Designing a minibinder against a SiaC family protein

We started from a helical minibinder of 73 residues, which lay with its first two helices against a mostly helical face of its target, a SiaC family regulatory phosphoprotein domain-containing protein from Bacteroidota. All the structures and binding effects that follow were computed, and none was measured.

Here was the target: MMPVLYIEATKDTPRVIFDAEKNQFEITEKSLPEDAVGFFQPIFDWLNQYIDQPNPENTFIFYLDYFSTSTAKQLSKVFFLLEKLSEKAQVKIIWKYQAADLDMYNAGLRYQKMLDVDFEIEKV

And here was the starting design: MTPEEVRELIEEFERLMARLEELSKTMTPEAIKPLVLFLAASFLPQEKFDALRDDTSNEEILRRIRESLAALQ

Folding the sequences together gives this model.
Amino acid sequence: MMPVLYIEATKDTPRVIFDAEKNQFEITEKSLPEDAVGFFQPIFDWLNQYIDQPNPENTFIFYLDYFSTSTAKQLSKVFFLLEKLSEKAQVKIIWKYQAADLDMYNAGLRYQKMLDVDFEIEKV
Amino acid sequence: MTPEEVRELIEEFERLMARLEELSKTMTPEAIKPLVLFLAASFLPQEKFDALRDDTSNEEILRRIRESLAALQ
């Protein structure tokens, strides 16, 4: 049984909830952590454990107002783990962006073009 | 990093390079640049990524990524 990973948002770090029982996987709000590597380490640890016995269908929602370049590097690692997960289970990524935020839209397009996983881009 | 972790990282990079090469058949070098920068963000150490200049060519960026990965072996 996977424990729930919950990280409450701060001014500069995102809200994270990975709850396998509820089938809820979300990273939202802002990501400007001073130590992006340290902030994301629990997320990597959780996903590496989850891959051993995942739910059959998984939808991961990313809805970030902003993220730093150091976060971009960590997000790539998250997406690589989700690609790995997709070899064992159904995985969908939903990248949400605010309609006026072209930078966030374009970031989603780049991930969608490069990653070998079901990657949807959704205007909010 | 363990030797296995390094091997997996390099395998992922080469898979993404094959994807990039396929996309380059139908996309301009200008359209490809953001994807090359995506690879740089993913695989270069942060300090080397931050040191990239706007006028650094796609080919030079990719060369630096390969050099950095080779140094891990």
């Amino acid at each position: 049984m996977m424990p729930v990973l919950y990280i409450e948002a701060t001014k500069d770090t995102p809200r994270v909830i990975f709850d396998a029982e509820k089938n809820q996987f979300e990273i939202t709000e802002k990501s400007l952590p001073e130590d992006a590597v340290g902030f994301f380490q629990p997320i990597f640890d959780w996903l590496n454990q989850y891959i051993d016995q995942p739910n059959p269908e998984n939808t991961f929602i990313f809805y970030l107002d902003y993220f730093s370049t150091s976060t971009a590097k960590q997000l790539s690692k998250v997406f690589f783990l989700l690609e790995k997960l997709s070899e064992k289970a159904q995985v969908k990524i939903i990248w949400k962006y605010q309609a006026a935020d072209l930078d966030m839209y374009n970031a989603g397009l780049r991930y969608q073009k490069m990653l070998d996983v079901d990657f949807e881009i959704e205007k909010v | 990093m363990t030797p296995e972790e390094v091997r997996e990282l390099i395998e992922e990079f080469e898979r993404l390079m094959a994807r990039l090469e396929e996309l380059s058949k139908t996309m301009t070098p200008e359209a490809i640049k953001p994807l090359v920068l995506f690879l740089a963000a993913s695989f270069l150490p942060q300090e080397k990524f931050d040191a990239l200049r706007d006028d650094t060519s796609n080919e030079e960026i990719l060369r630096r990524i390969r050099e950095s990965l080779a140094a891990l072996q």

On the binder's first helix, L16 reached the target's F80 and M114, while R15 formed a salt bridge with the target's E83. From the second helix, L35, F38 and L39 gathered around M114, and S42 and F43 rested against F80. Backbone hydrogen bonds tied the end of that helix to the target's K73. To keep the chains apart, remember that every binder residue I mention is numbered below 50, and every target residue 69 or above. Each mutant was made from the best design so far, which I'll call the baseline, and compared with it.

The first mutant carried L35Q, on the second helix, where the leucine lay against the target's R110, K113 and M114. In the predictions, the change seemed to hurt badly. No reliable pose emerged, so there were no new contacts to inspect. Presumably a polar amide was a poor substitute for leucine beside a methionine and the greasy stems of arginine and lysine.

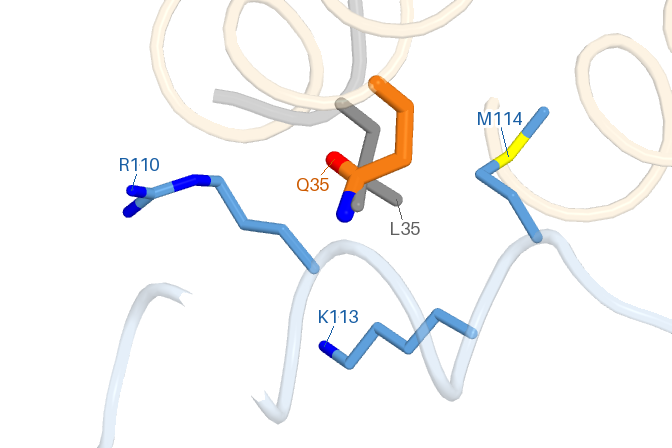
The L35Q change, with the old side chain in gray, the new one in orange, and the target's R110, K113 and M114 in blue. Here and below, any dashes link polar atoms that lie close in one sampled model; the description keeps to bonds found in a majority of the models.

Next, L35R replaced that same leucine, and L20I replaced a first-helix leucine that touched M114. The pair appeared to impair predicted binding severely. Again the binder could not be placed with confidence. An arginine beside the target's R110 and K113 would probably be repelled, although L20I may have contributed too.

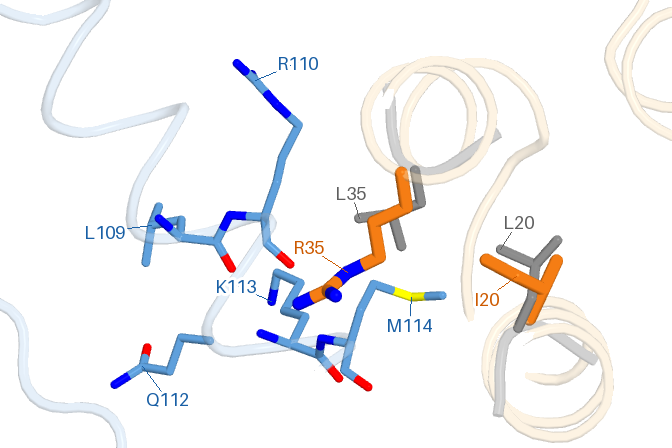
L35R and L20I, with the mutant laid onto the earlier design's pose, near the target's R110, K113 and M114.

Then came S42W, late in the second helix. The serine hydrogen-bonded to the target's S76, touched F80, and bonded to K73 through the backbone. This variant's modelled grip was looser than before. The tryptophan reached F80 and L115, but the serine's hydrogen bonds were gone, and the binder's L16, L20 and L35 each gave up a contact. I suspect that, among these neighbours, the large ring could not settle without disturbing the surrounding packing.

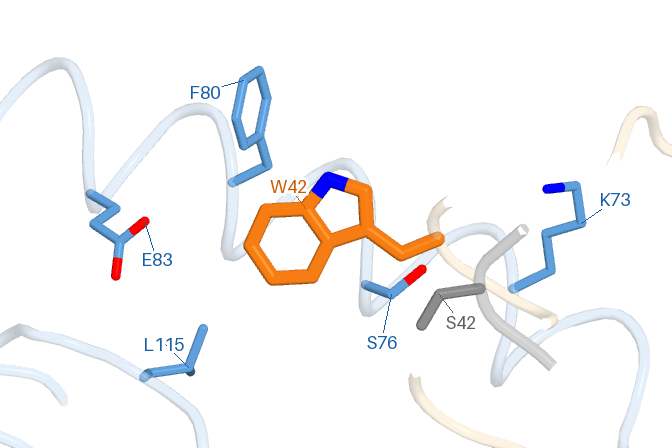
S42W among the target's K73, S76, F80, E83 and L115.

The fourth mutant combined L44Y, in a loop that made a backbone hydrogen bond to K73, with F49L, at a third-helix position with no lasting target contact. With both in place, predicted binding was about the same as for the baseline, so neither was kept. Y44 retained the hydrogen bond, and L49 found no steady partner. Apparently neither side chain mattered much in this pose.

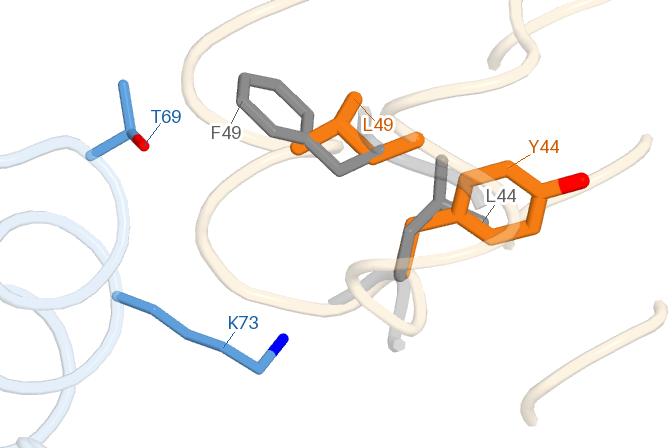
L44Y and F49L with the target's T69 and K73.

S42W was then paired with R19K. Here the same serine was replaced along with a first-helix arginine that lay on M114 and hydrogen-bonded to the backbone of K113. Together, the changes seemed to hurt computed binding. K19 stayed on M114 and traded the hydrogen bond for a salt bridge with the target's D116, which R15 also reached. W42 sat as it had on its own, with the same losses nearby, and the new charge pairs evidently did not make up for them.

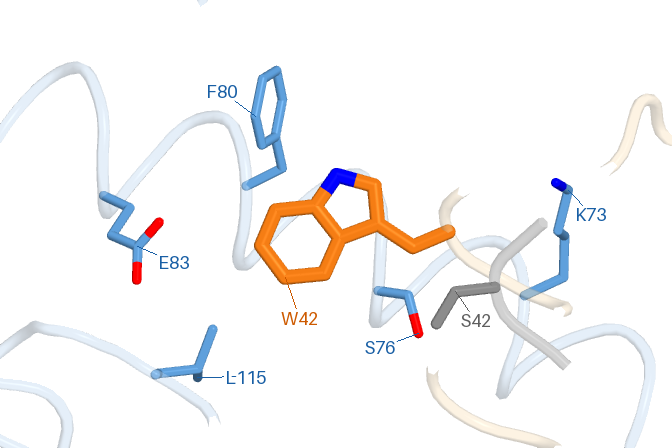
The S42W change of this double mutant, beside the target's K73, S76, F80 and L115.

Further along the first helix, L23Y replaced a leucine that only grazed K113 and M114. It appeared to improve predicted binding, and this mutant became the baseline. The tyrosine lay against both target residues and hydrogen-bonded to the backbone of K113. Meanwhile the binder's R19 gained hydrogen bonds to the backbone of M114 and L115, and a salt bridge with D116. The likely explanation was reach: a longer side chain with a polar tip could span a gap that leucine could not.

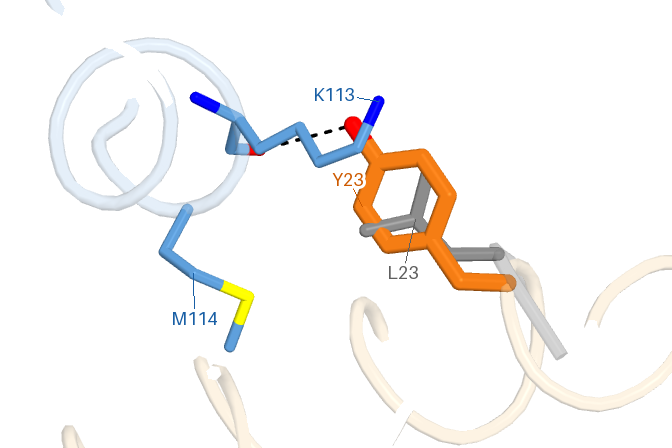
L23Y next to the target's K113 and M114.

With Y23 carried forward, the next mutant joined E12N to S42W. The first-helix glutamate rested on F80, close to the like charge of E83, and the serine still held K73, S76 and F80. The variant's computed grip was far looser than before. N12 made no lasting contact, W42 lay against F80 and E83, and the binder's F43 came away from F80. Disturbed packing around F80 may have been the cause, but I cannot divide the blame between the changes.

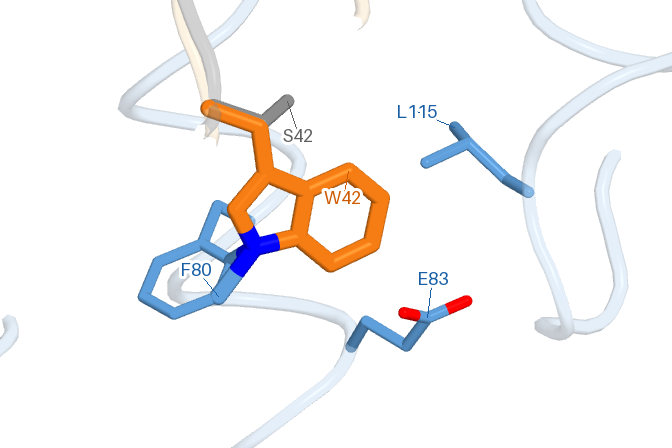
S42W near the target's F80, E83 and L115, with the old binder laid onto the new pose.

E12D shortened that same glutamate, while P34G removed a second-helix proline that leaned on R110. With these in place, predicted binding was weaker than for the baseline. D12 no longer held F80, G34 only brushed R110, and R19 lost its bond to the backbone of L115. Both smaller residues probably gave up useful packing, and glycine may also have made the helix more flexible.

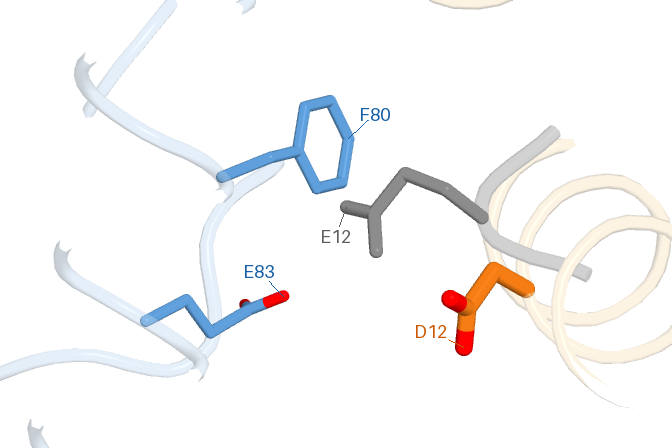
E12D with the target's F80 and E83.

L35Y took us back to the leucine nestled among R110, K113 and M114. The change seemed to hurt modelled binding a great deal. Yet the tyrosine touched the same residues, so the contacts did not explain the loss. Taken with the glutamine and arginine mutants, it suggested a site suited to leucine's particular size and nonpolar character.

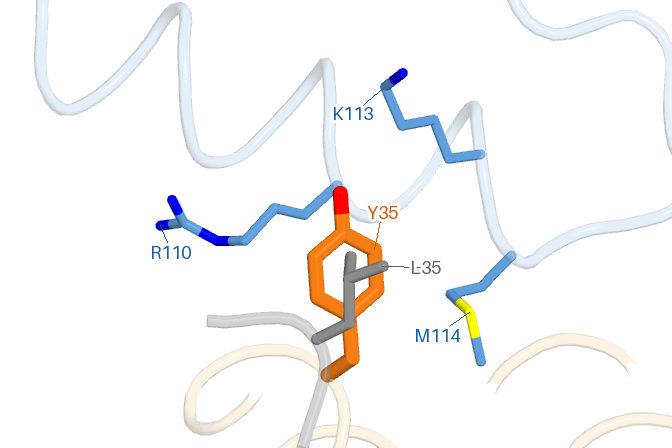
L35Y against the target's R110, K113 and M114.

The tenth mutant combined F38T and S42W, one turn apart on the second helix. The phenylalanine had covered Y111 and M114, and the serine had touched K73, S76 and F80. The pair appeared to improve predicted binding greatly, and both changes joined Y23 in the baseline. T38 stayed against Y111 and hydrogen-bonded to R110. W42 now spread across S76, F80, Y111, M114 and L115 while keeping the backbone bond to K73, and the binder's Q46 reached T69.

Notice that the tryptophan met the very residues that F38 had covered. Every earlier mutant with W42 had retained F38, and each had fared worse than its baseline. My reading is that the smaller threonine made room for the ring, so that the changes worked as a pair.

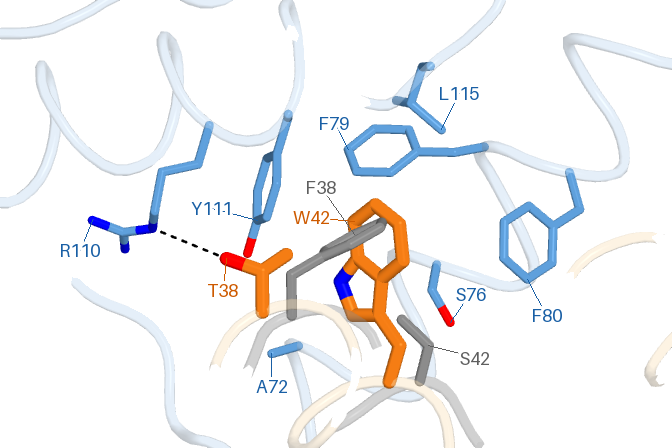
S42W and F38T amid the target's S76, F80, R110, Y111 and L115.

Next came E12F and R19L. E12 still sat on F80 near E83, while R19 lay on M114, bonded to the backbone of M114 and L115, and paired with D116. This variant's predicted grip was looser than before. F12 and L19 kept the packing on F80 and M114 respectively, but the arginine's polar links vanished, and L16 and W42 both left F80. Either the lost links or crowding at F80 could have been responsible.

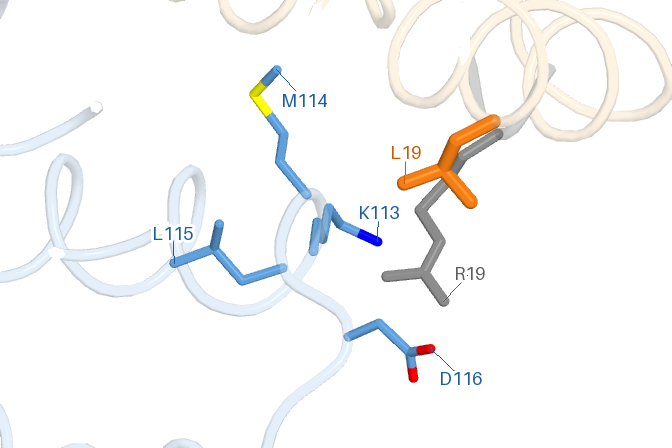
R19L beside the target's K113, M114, L115 and D116.

R19Y replaced that arginine again, this time with Y23Q, at the tyrosine that touched K113 and bonded to its backbone. With both in place, computed binding was far weaker than for the baseline. The pose shifted, Y19 merely rested on K113, and Q23 had no steady partner. E12 and L16 also slipped off F80, which suggested that R19 and Y23 together had anchored the first helix.

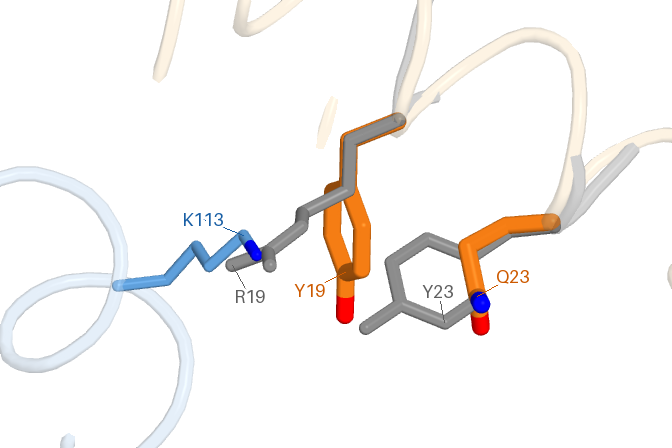
R19Y and Y23Q by the target's K113, with the old binder laid onto the new pose.

Another first-helix mutant carried E12H and L16W. Both old residues touched F80, and the leucine also touched M114. In the calculations, these changes seemed to hurt severely. H12 stayed on F80, and W16 reached S76, F80, E83, M114 and L115, even hydrogen-bonding to E83. But W42 lost F80 and L115. The tryptophans probably competed for one patch, a reminder that a residue can gain contacts at its neighbour's expense.

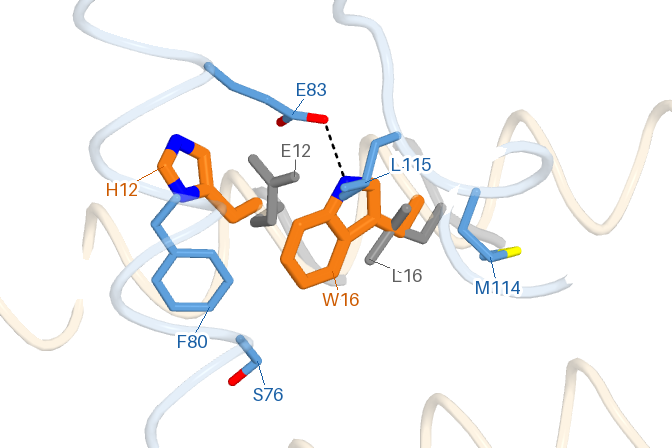
L16W and E12H with the target's S76, F80, E83, M114 and L115.

W42I, on its own, replaced the ring that spanned S76, F80, Y111, M114 and L115. It appeared to impair predicted binding sharply. Isoleucine reached only S76 and F80, and the backbone bond to K73 disappeared, as did T38's bond to R110. This single change showed how much the baseline relied on W42, most likely because a short, branched side chain could not fill the space beside T38.

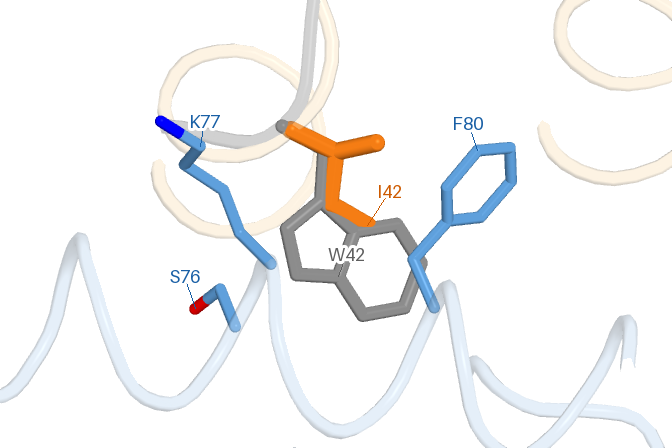
W42I near the target's S76, K77 and F80, with the old binder laid onto the new pose.

Y23L and T38L then replaced the tyrosine that held K113 and the threonine that bonded to R110 and touched Y111. The variant's modelled grip was much looser than before. L23 only skimmed K113 and M114, while L38 lay against R110, Y111 and M114 without a hydrogen bond. Undoing L23Y presumably cost something, and leucine may have suited position 38 less well, but the effects were not separated.

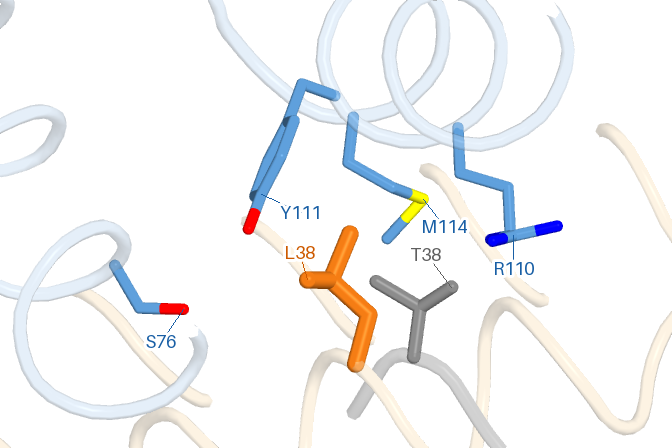
T38L among the target's S76, R110, Y111 and M114.

The sixteenth mutant brought together E12N and F49L. E12 lay on F80 near E83, and in this baseline F49 touched the target's T69. With both changes in place, predicted binding was stronger than for the baseline, and both were carried forward. N12 kept the F80 contact, L49 only grazed T69 and K73, and W42 lost its backbone bond to K73. Removing a negative charge near E83 while staying on F80 was a plausible reason for the gain, since N12 had lacked that contact in its earlier, poorer mutant. Still, neither change was tested alone.

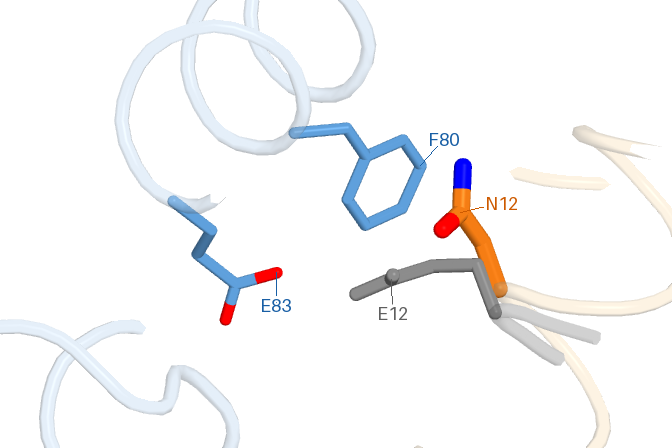
E12N next to the target's F80 and E83.

On that baseline, T38Y and W42S put an aromatic ring at 38 and serine at 42. The threonine had held R110 and Y111, and the tryptophan had covered S76, F79, F80, Y111, M114 and L115. The changes seemed to hurt predicted binding badly. Y38 lay on Y111 and M114, and S42 bonded to S76 and touched F80, much as in the starting design. A ring at 38 apparently could not replace the broad coverage of one at 42.

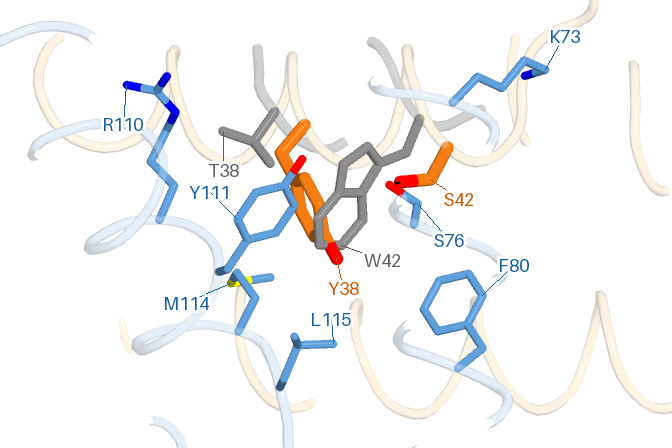
W42S and T38Y with the target's S76, F80, R110, Y111 and M114.

The best design was therefore the sixteenth mutant, which carried E12N, L23Y, F38T, S42W and F49L. It was predicted to bind far better than the starting design, and its interface was modelled with confidence.

Here was its sequence: MTPEEVRELIENFERLMARLEEYSKTMTPEAIKPLVLTLAAWFLPQEKLDALRDDTSNEEILRRIRESLAALQ

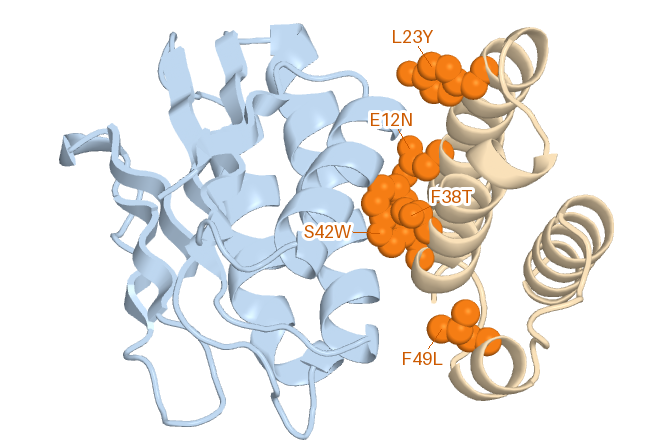
The whole final complex, with the target in pale blue, the binder in pale orange, and the side chains that differ from the start as orange spheres.

So what did this target want from a binder? Above all, the predictions favored broad nonpolar coverage of its F79, F80, Y111, M114 and L115. That came from tryptophan at binder position 42, paired with a small threonine at 38 that could hydrogen-bond to R110. Around them, the best design kept leucines at 16, 35 and 39 and phenylalanine at 43. At the rim, the predictions favored arginine at 19 and tyrosine at 23, long side chains able to bond to the target's backbone around K113 and M114. R19 paired with D116 and R15 with E83, neutral asparagine at 12 rested on F80, and positions 41 and 44 held K73 through backbone bonds.

The predictions went against mutants that put a polar, positive or aromatic residue at 35, shrank 12 and 34 together, or stripped the hydrogen bonds from 19 and 23. They also went against a bulky ring at 16 or 38 alongside W42. What they favored at the centre was one large ring with room to settle.